Editing a helical minibinder against an actinomycete permease

The target is a protein from Actinomycetes annotated as a permease, and the sequence here may be just one domain of it.

Target sequence: MNSQDAAPDEPQTVSIRCSINRAVCVRLSDPVRDDPDCLHYTVEADALGLKARVDGVTAWIWDADLAPFLAQLAADFRGWDGERVWQTNDRDLTVTAAFRSGGHVALTWTLRPWRGPTNSWEASITTWLEAGEQMAALASEVHRLLRPEHPG

Starting binder, 63 residues: HHLSAEELEELLEEIDEMREFFKQLYEEAKRRGDEARAEIVKEILQILSQIYKYLRRRHRAQQ

Predicted starting complex, target first:
Amino acid sequence: MNSQDAAPDEPQTVSIRCSINRAVCVRLSDPVRDDPDCLHYTVEADALGLKARVDGVTAWIWDADLAPFLAQLAADFRGWDGERVWQTNDRDLTVTAAFRSGGHVALTWTLRPWRGPTNSWEASITTWLEAGEQMAALASEVHRLLRPEHPG
Amino acid sequence: HHLSAEELEELLEEIDEMREFFKQLYEEAKRRGDEARAEIVKEILQILSQIYKYLRRRHRAQQ
Repeated sequence: MNSQDAAPDEPQTVSIRCSINRAVCVRLSDPVRDDPDCLHYTVEADALGLKARVDGVTAWIWDADLAPFLAQLAADFRGWDGERVWQTNDRDLTVTAAFRSGGHVALTWTLRPWRGPTNSWEASITTWLEAGEQMAALASEVHRLLRPEHPG
Repeated sequence: HHLSAEELEELLEEIDEMREFFKQLYEEAKRRGDEARAEIVKEILQILSQIYKYLRRRHRAQQ
């Protein structure tokens, strides 16, 4: 099933597992490209006592994108002051990045379903990654997952 | 009760045209530094994109 659902060079899921707590994980999956202006995908966050999921987060492809944001963080492997923030236009996914001593990047993932009659929650978890190679690998994986399909 | 696949296609096209119009307004507000107007137009685009997503799912379910 999974091997037949994806082209060999297009991953269906990117998993971000916290380096200091293996129980903490974020997954990006199931990109949908049936909208000329938006990329939709699923985000899941798991931690001890927390399981959150947003189906169909909405990222505008003509404004700002998660992959370039992560690539910039990877390039700044020597660190930065304060927090850097990226979010989808609907704010259903927010990523906050802080550089910590010891060459680590703390990524805080905040999930908010787009508002509807049953949706009035938000959840946040933090995954720790090593600056440099691990951040660069993440940026590359997210780029491959979320890149636009080649126009015909 | 149900919209036909053709009616859904027409609605999707109409929403896309509206998004093109509001994208132009958004870009103009950003060029002028009018952050308040840009925010309002951005909210309109968000709503239109959620409607598009809903209609797209309905259209796909009829295929």

The site spreads over the target's strands and neighboring loops. The strands supply His40, Asp55, Gly56, Thr58 and Trp60. The loops add Trp62, Trp114 and many acidic residues, including Asp34, Asp35, Asp37, Asp90 and Asp92. The binder faces them with two helices.

All structures and outcomes here are computed, not measured. Each design edits the parent sequence, meaning the best binder so far, and is compared with it.

Does the R19L+E39L+L45Q+K53R variant hold on to the target more tightly? Prediction: seemingly not; its grip loosens. In the parent, binder Arg19 on helix 1 pairs with target Asp35 and Asp37, and binder Glu39 on helix 2 with target Arg91. Leucines cannot make those salt bridges, and Gln45 puts a polar group where leucine lay against target Trp60 and Trp62. The variant has no reliable pose, so these explanations are inferences.

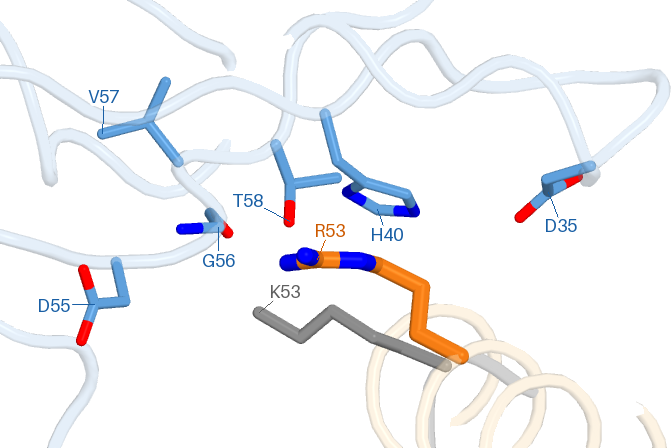
K53R laid onto the parent's pose near target His40, Asp55 and Gly56, with the old side chain gray, the new one orange and target residues blue. Each close-up shows one of several predicted models, with close polar atoms joined by dashes; the text goes by what most predictions agree on, which may be fewer bonds.

For K42I+K53S, is it gain, loss or wash? Prediction: loss. On helix 2, binder Lys42 rests on target Trp60, while binder Lys53 lies against target His40 and hydrogen-bonds to the Gly56 backbone. The shorter replacements may not reach these partners, though the model cannot place this variant with confidence.

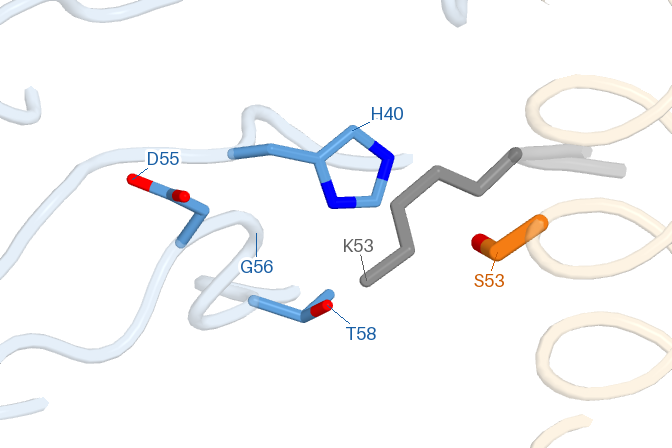
K53S near target His40, Asp55, Gly56 and Thr58.

What would you expect from R19E+Q46N? Prediction: weaker binding, likely. Binder Glu19 would bring a negative charge toward target Asp35 and Asp37, a plausible source of repulsion. Asn46 shortens a helix 2 side chain that touched target Trp60, Asn89 and Asp90. The pose is uncertain, and neither edit is tested alone.

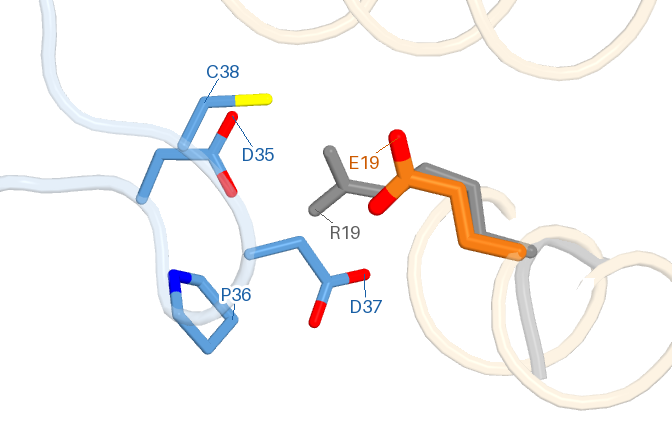
R19E laid onto the parent's pose near target Asp35 and Asp37.

Does R19K+L45M tighten the hold? Prediction: seemingly not; it loosens. Binder position 19 stays positive beside the target's aspartates, and position 45 stays hydrophobic beside its tryptophans. Shape may matter as well as chemical class, but no dependable pose shows why these mild edits cost anything.

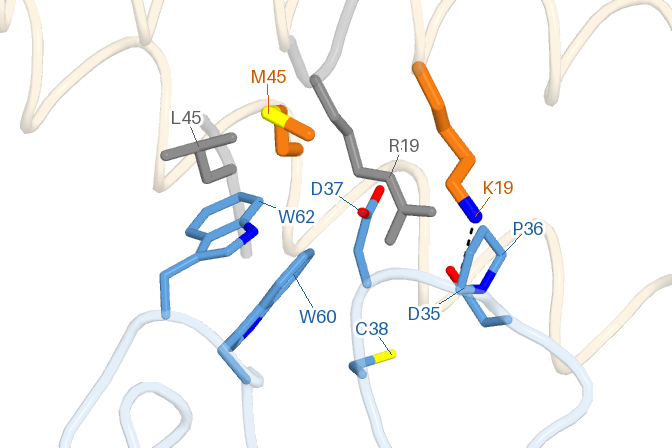
R19K+L45M near target Asp35, Asp37, Trp60 and Trp62.

Is L45F+Q50P a gain, a loss or a wash? Prediction: a loss. Binder Gln50 hydrogen-bonds to target Thr58 and Asp90 and leans on Trp114. Proline cannot make those side-chain bonds and tends to kink helices, while Phe45 may crowd the target's tryptophans. The variant's placement is too uncertain to check either idea.

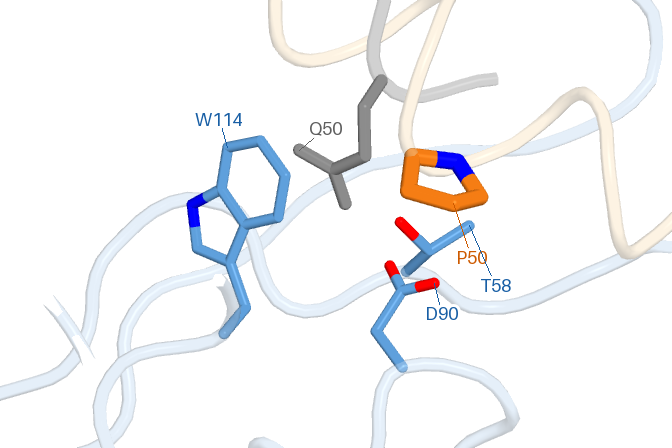
Q50P near target Thr58, Asp90 and Trp114.

What should K23Y+Q50I+K53S do? Prediction: probably weaken binding. Tyr23 removes the charge that links binder helix 1 to target Asp37. Ile50 cannot hydrogen-bond like glutamine, and Ser53 again shortens the reach toward target Gly56. Losing several polar links could explain the result, although no convincing pose emerges.

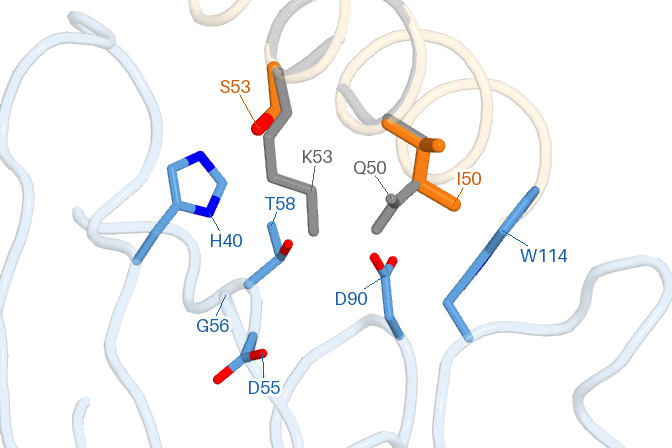
K53S+Q50I laid onto the parent's pose near target His40, Gly56, Thr58 and Asp90.

Does E39Q+Q50K+Y52F+R60D grip more firmly? Prediction: seemingly not; the grip slackens. Gln39 gives up the binder's charge pairing with target Arg91, and Asp60 turns an attraction to target Asp34 into possible repulsion. Phe52 drops a hydroxyl near target Asp35 and Pro36, while Lys50 offers a positive charge to target Asp90. Without a trustworthy pose, their effects cannot be separated.

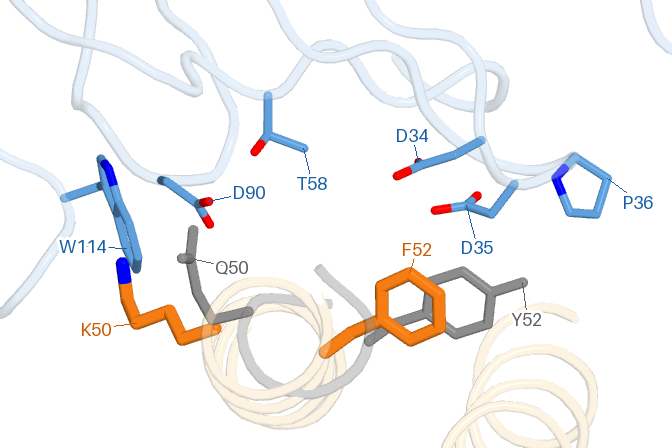
Q50K+Y52F near target Asp35, Pro36, Thr58 and Asp90.

Gain, loss or wash for Q46N+I51T? Prediction: gain. Binder Asn46 keeps glutamine's hydrogen bond to the target Asn89 backbone, but now lies against Trp114 instead of Trp60. Elsewhere, binder Tyr26 reaches target Trp60, and binder Glu43 pairs with target Arg91. Position 51 has no lasting target contact before or after, so any effect there is probably indirect. Since Q46N lost ground alongside R19E, its partner edit seems to matter. Both edits enter the parent sequence.

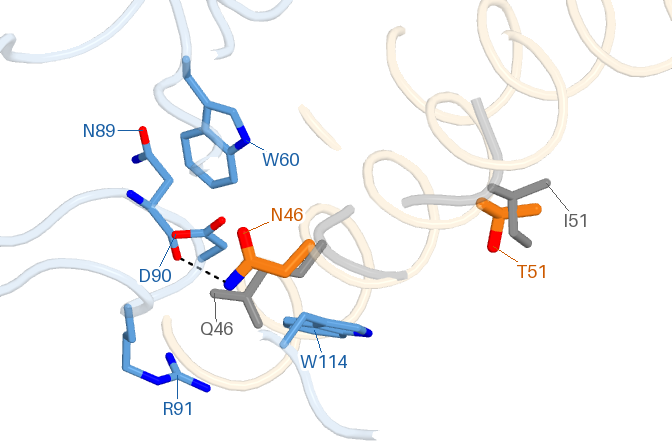
Q46N+I51T near target Trp60, Asn89, Asp90 and Trp114.

What would you expect from R19Y+K23V+E43W+Q50R? Prediction: much weaker binding, likely. The first three edits remove the binder's salt bridges to target Asp35, Asp37 and Arg91. Arg50 could in principle pair with target Asp90, but the combination yields no credible pose.

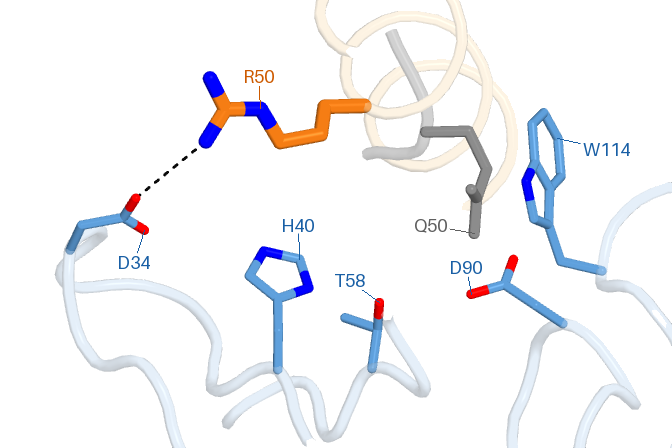
Q50R near target Thr58, Asp90 and Trp114.

Does K23D+K42Y+E43W+N46L hold the target more tightly? Prediction: seemingly not; its grip loosens greatly. Binder Asp23 would face the like-charged target Asp37. On helix 2, Tyr42 adds bulk near target Trp60, Trp43 cannot form the salt bridge to target Arg91, and Leu46 lacks the amide that bonded to target Asn89. Any of these might contribute, as the pose is unresolved.

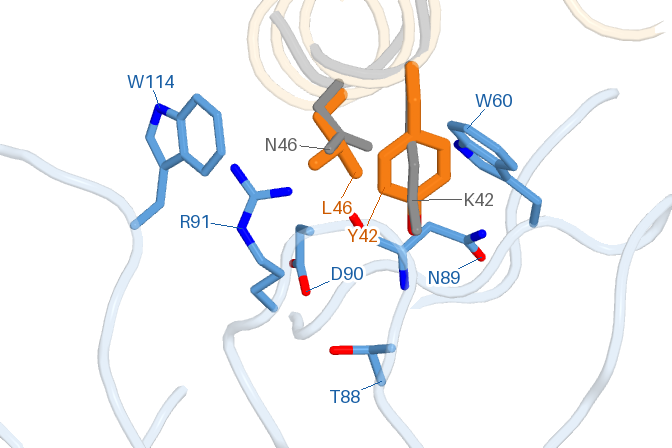
N46L+K42Y laid onto the parent's pose near target Trp60, Asn89 and Trp114.

How about Y26F+Q50K+K53Y: gain, loss or wash? Prediction: gain. The binder shifts on the site. Its Lys50 forms salt bridges with target Asp90 and Asp92 and bonds to the Gly56 backbone, as Lys53 once did. Its Tyr53 spreads over target Val32, His40, Asp55 and Gly56, while Phe26 keeps target Trp62 but leaves Trp60.

The positive charge seems to suit the aspartate pair, and the ring the strand surface. Q50K also appeared in a losing design, so the credit belongs to the combination. All three edits are carried forward.

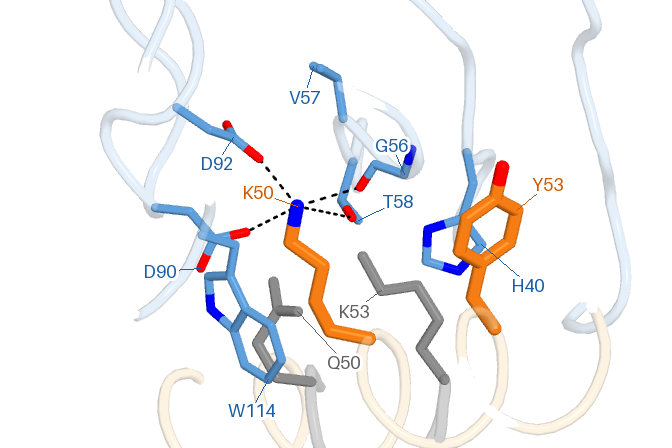
Q50K+K53Y near target His40, Gly56, Asp90, Asp92 and Trp114.

What should follow from K30R+K42F+Y52H? Prediction: roughly unchanged binding. Binder Phe42 touches target Trp60, Trp62 and Asn89 but gives up lysine's salt bridge to Asp63. Binder Arg30 reaches target Trp62, and binder His52 adds a hydrogen bond to target Asp34. The gains may simply offset the lost charge pair. The parent sequence stays.

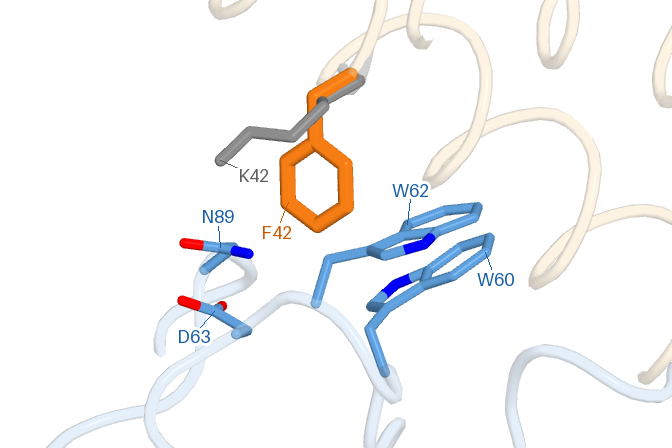
K42F near target Trp60, Trp62, Asp63 and Asn89.

Does K23A+E43S+I47V+R57N strengthen the grip? Prediction: seemingly not; it weakens. Binder Ala23 loses the salt bridges to target Asp35 and Asp37, and binder Asn57 loses those to target Asp30 and Asp55. On helix 2, Val47 only grazes target Trp114, and Ser43 gives up a faint contact with target Asn89. Lost charge and reach probably outweigh the new hydrogen bonds elsewhere.

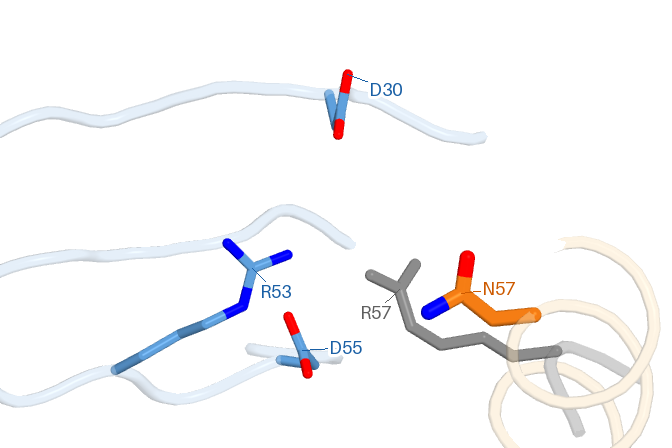
R57N near target Asp30, Arg53 and Asp55.

Is K50Q+R57Q a gain, a loss or a wash? Prediction: a large loss. Binder Gln50 still hydrogen-bonds to the target Gly56 backbone and also bonds to Thr58, but the salt bridges to Asp90 and Asp92 vanish. Binder Gln57 loses target Asp30 and Asp55 and merely brushes Val32. Neutral amides appear to be poor substitutes for this pair of charges, though their shares of the loss are unknown.

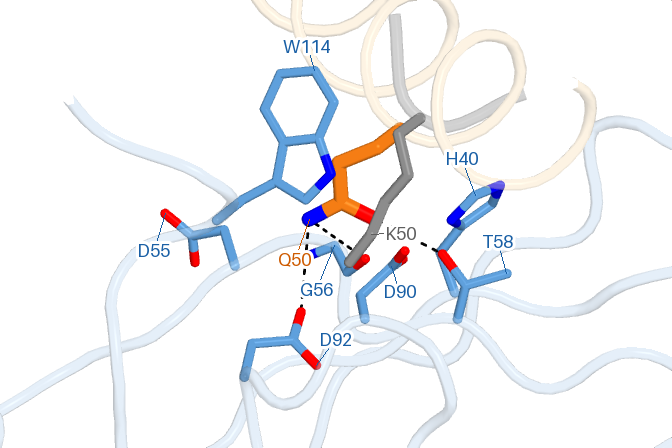
K50Q near target Gly56, Thr58, Asp90 and Asp92.

What would you expect from E43D+S49A+Y54R? Prediction: weaker binding, probably. On helix 2, Ala49 keeps target Trp60 but loses serine's hydrogen bond to His40. Binder Arg54 retains only target Trp114, whereas tyrosine also covered Asp55 and Gly56 and bonded to the Asp55 backbone. Binder Asp43 makes no stable contact. A ring may fit position 54 better than another positive charge, even on this acidic surface.

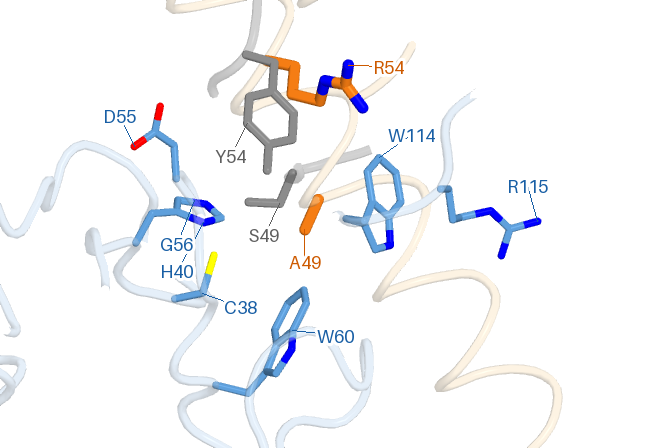
S49A+Y54R near target His40, Asp55, Trp60 and Trp114.

Does R19M+E27H hold on more tightly? Prediction: seemingly yes. Binder Met19 still lies against target Asp35, despite losing arginine's salt bridges to Asp34 and Asp35. Further along helix 1, His27 meets target Trp62 where glutamate had no regular partner, and binder Lys23 settles against the same ring. Better coverage of this tryptophan may explain the gain, and Arg19's charge looks dispensable in this setting. Both edits join the parent sequence.

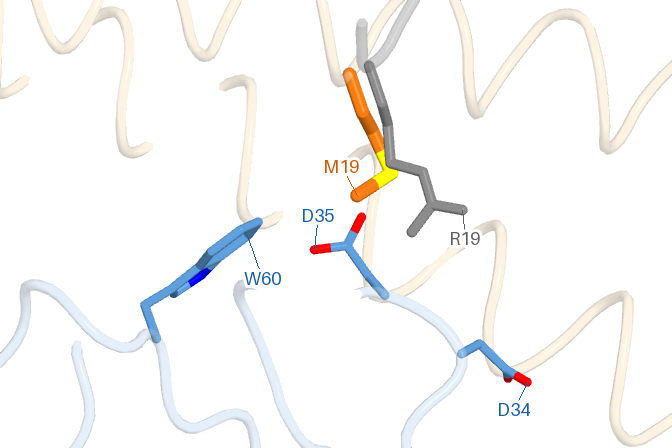
R19M near target Asp34, Asp35 and Trp60.

Gain, loss or wash for M19S+K23T+K50F+Y53F? Prediction: a heavy loss. Binder Thr23 and Phe50 remove the charges that paired with target Asp35, Asp37, Asp90 and Asp92. Ser19 shortens the reach to target Asp35, and Phe53 keeps the ring but drops its hydroxyl. The missing charges are the likeliest cause, but there is no reliable pose to confirm it.

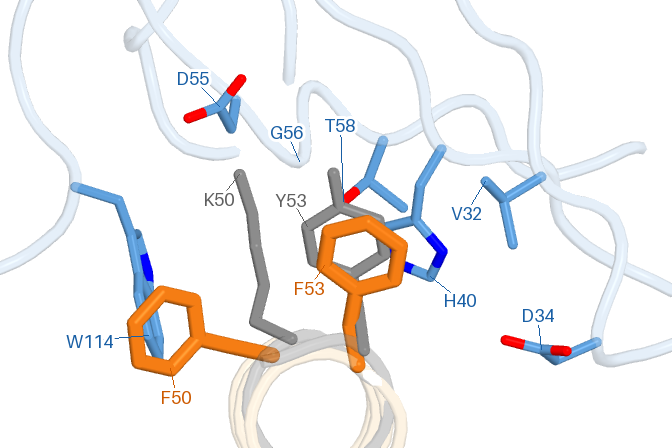
K50F+Y53F laid onto the parent's pose near target His40, Gly56, Thr58 and Trp114.

What should E13A+K30R+Y52H+Y54F do? Prediction: probably strengthen binding. Binder Phe54 stays against target Asp55 and Trp114 without tyrosine's hydrogen bond, suggesting that the ring is what counts. Binder His52 touches target Asp34 as tyrosine did, and binder Arg56 gains a salt bridge to that aspartate. Positions 13 and 30 have no persistent target contact before or after, so the contacts explain the gain only partly. All four edits are kept.

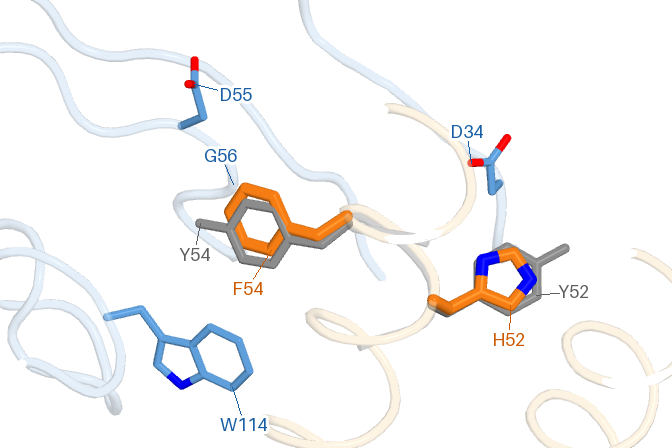
Y54F+Y52H near target Asp34, Asp55, Gly56 and Trp114.

This last design is the best overall, with a confidently modelled interface and far stronger predicted binding than the start. It carries E13A+R19M+Y26F+E27H+K30R+Q46N+Q50K+I51T+Y52H+K53Y+Y54F.

Final binder: HHLSAEELEELLAEIDEMMEFFKQLFHEARRRGDEARAEIVKEILNILSKTHYFLRRRHRAQQ

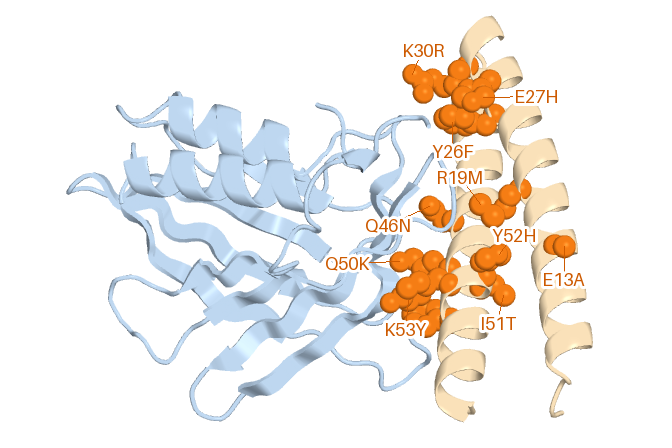
The whole final complex, with the target pale blue, the binder pale orange and side chains that differ from the start as orange spheres.

The predictions favor positive charges placed where the target's aspartates can reach them. Binder Lys50 pairs with target Asp90 and Asp92, binder Lys23 with target Asp35 and Asp37, and binder Arg57 with target Asp55. Binder Lys42 and Arg56 add links to target Asp63 and Asp34.

They also favor rings and hydrophobic side chains over the tryptophans and strands. The binder's Met19 and Leu45 cover target Trp60, its Phe26, His27 and Leu45 cover target Trp62, and its Ile47 and Phe54 cover target Trp114. Binder Tyr53 lies across target Val32, His40 and Gly56, while a short amide at binder position 46 hydrogen-bonds to target Trp60 and Asp90.

Because edits always came in groups, the warnings concern combinations. The predictions argue against removing the positive charges at binder positions 23, 50 and 57, placing acids at 19, 23 or 60, shrinking 53 to serine, trading the ring at 54 for arginine, or putting proline into helix 2.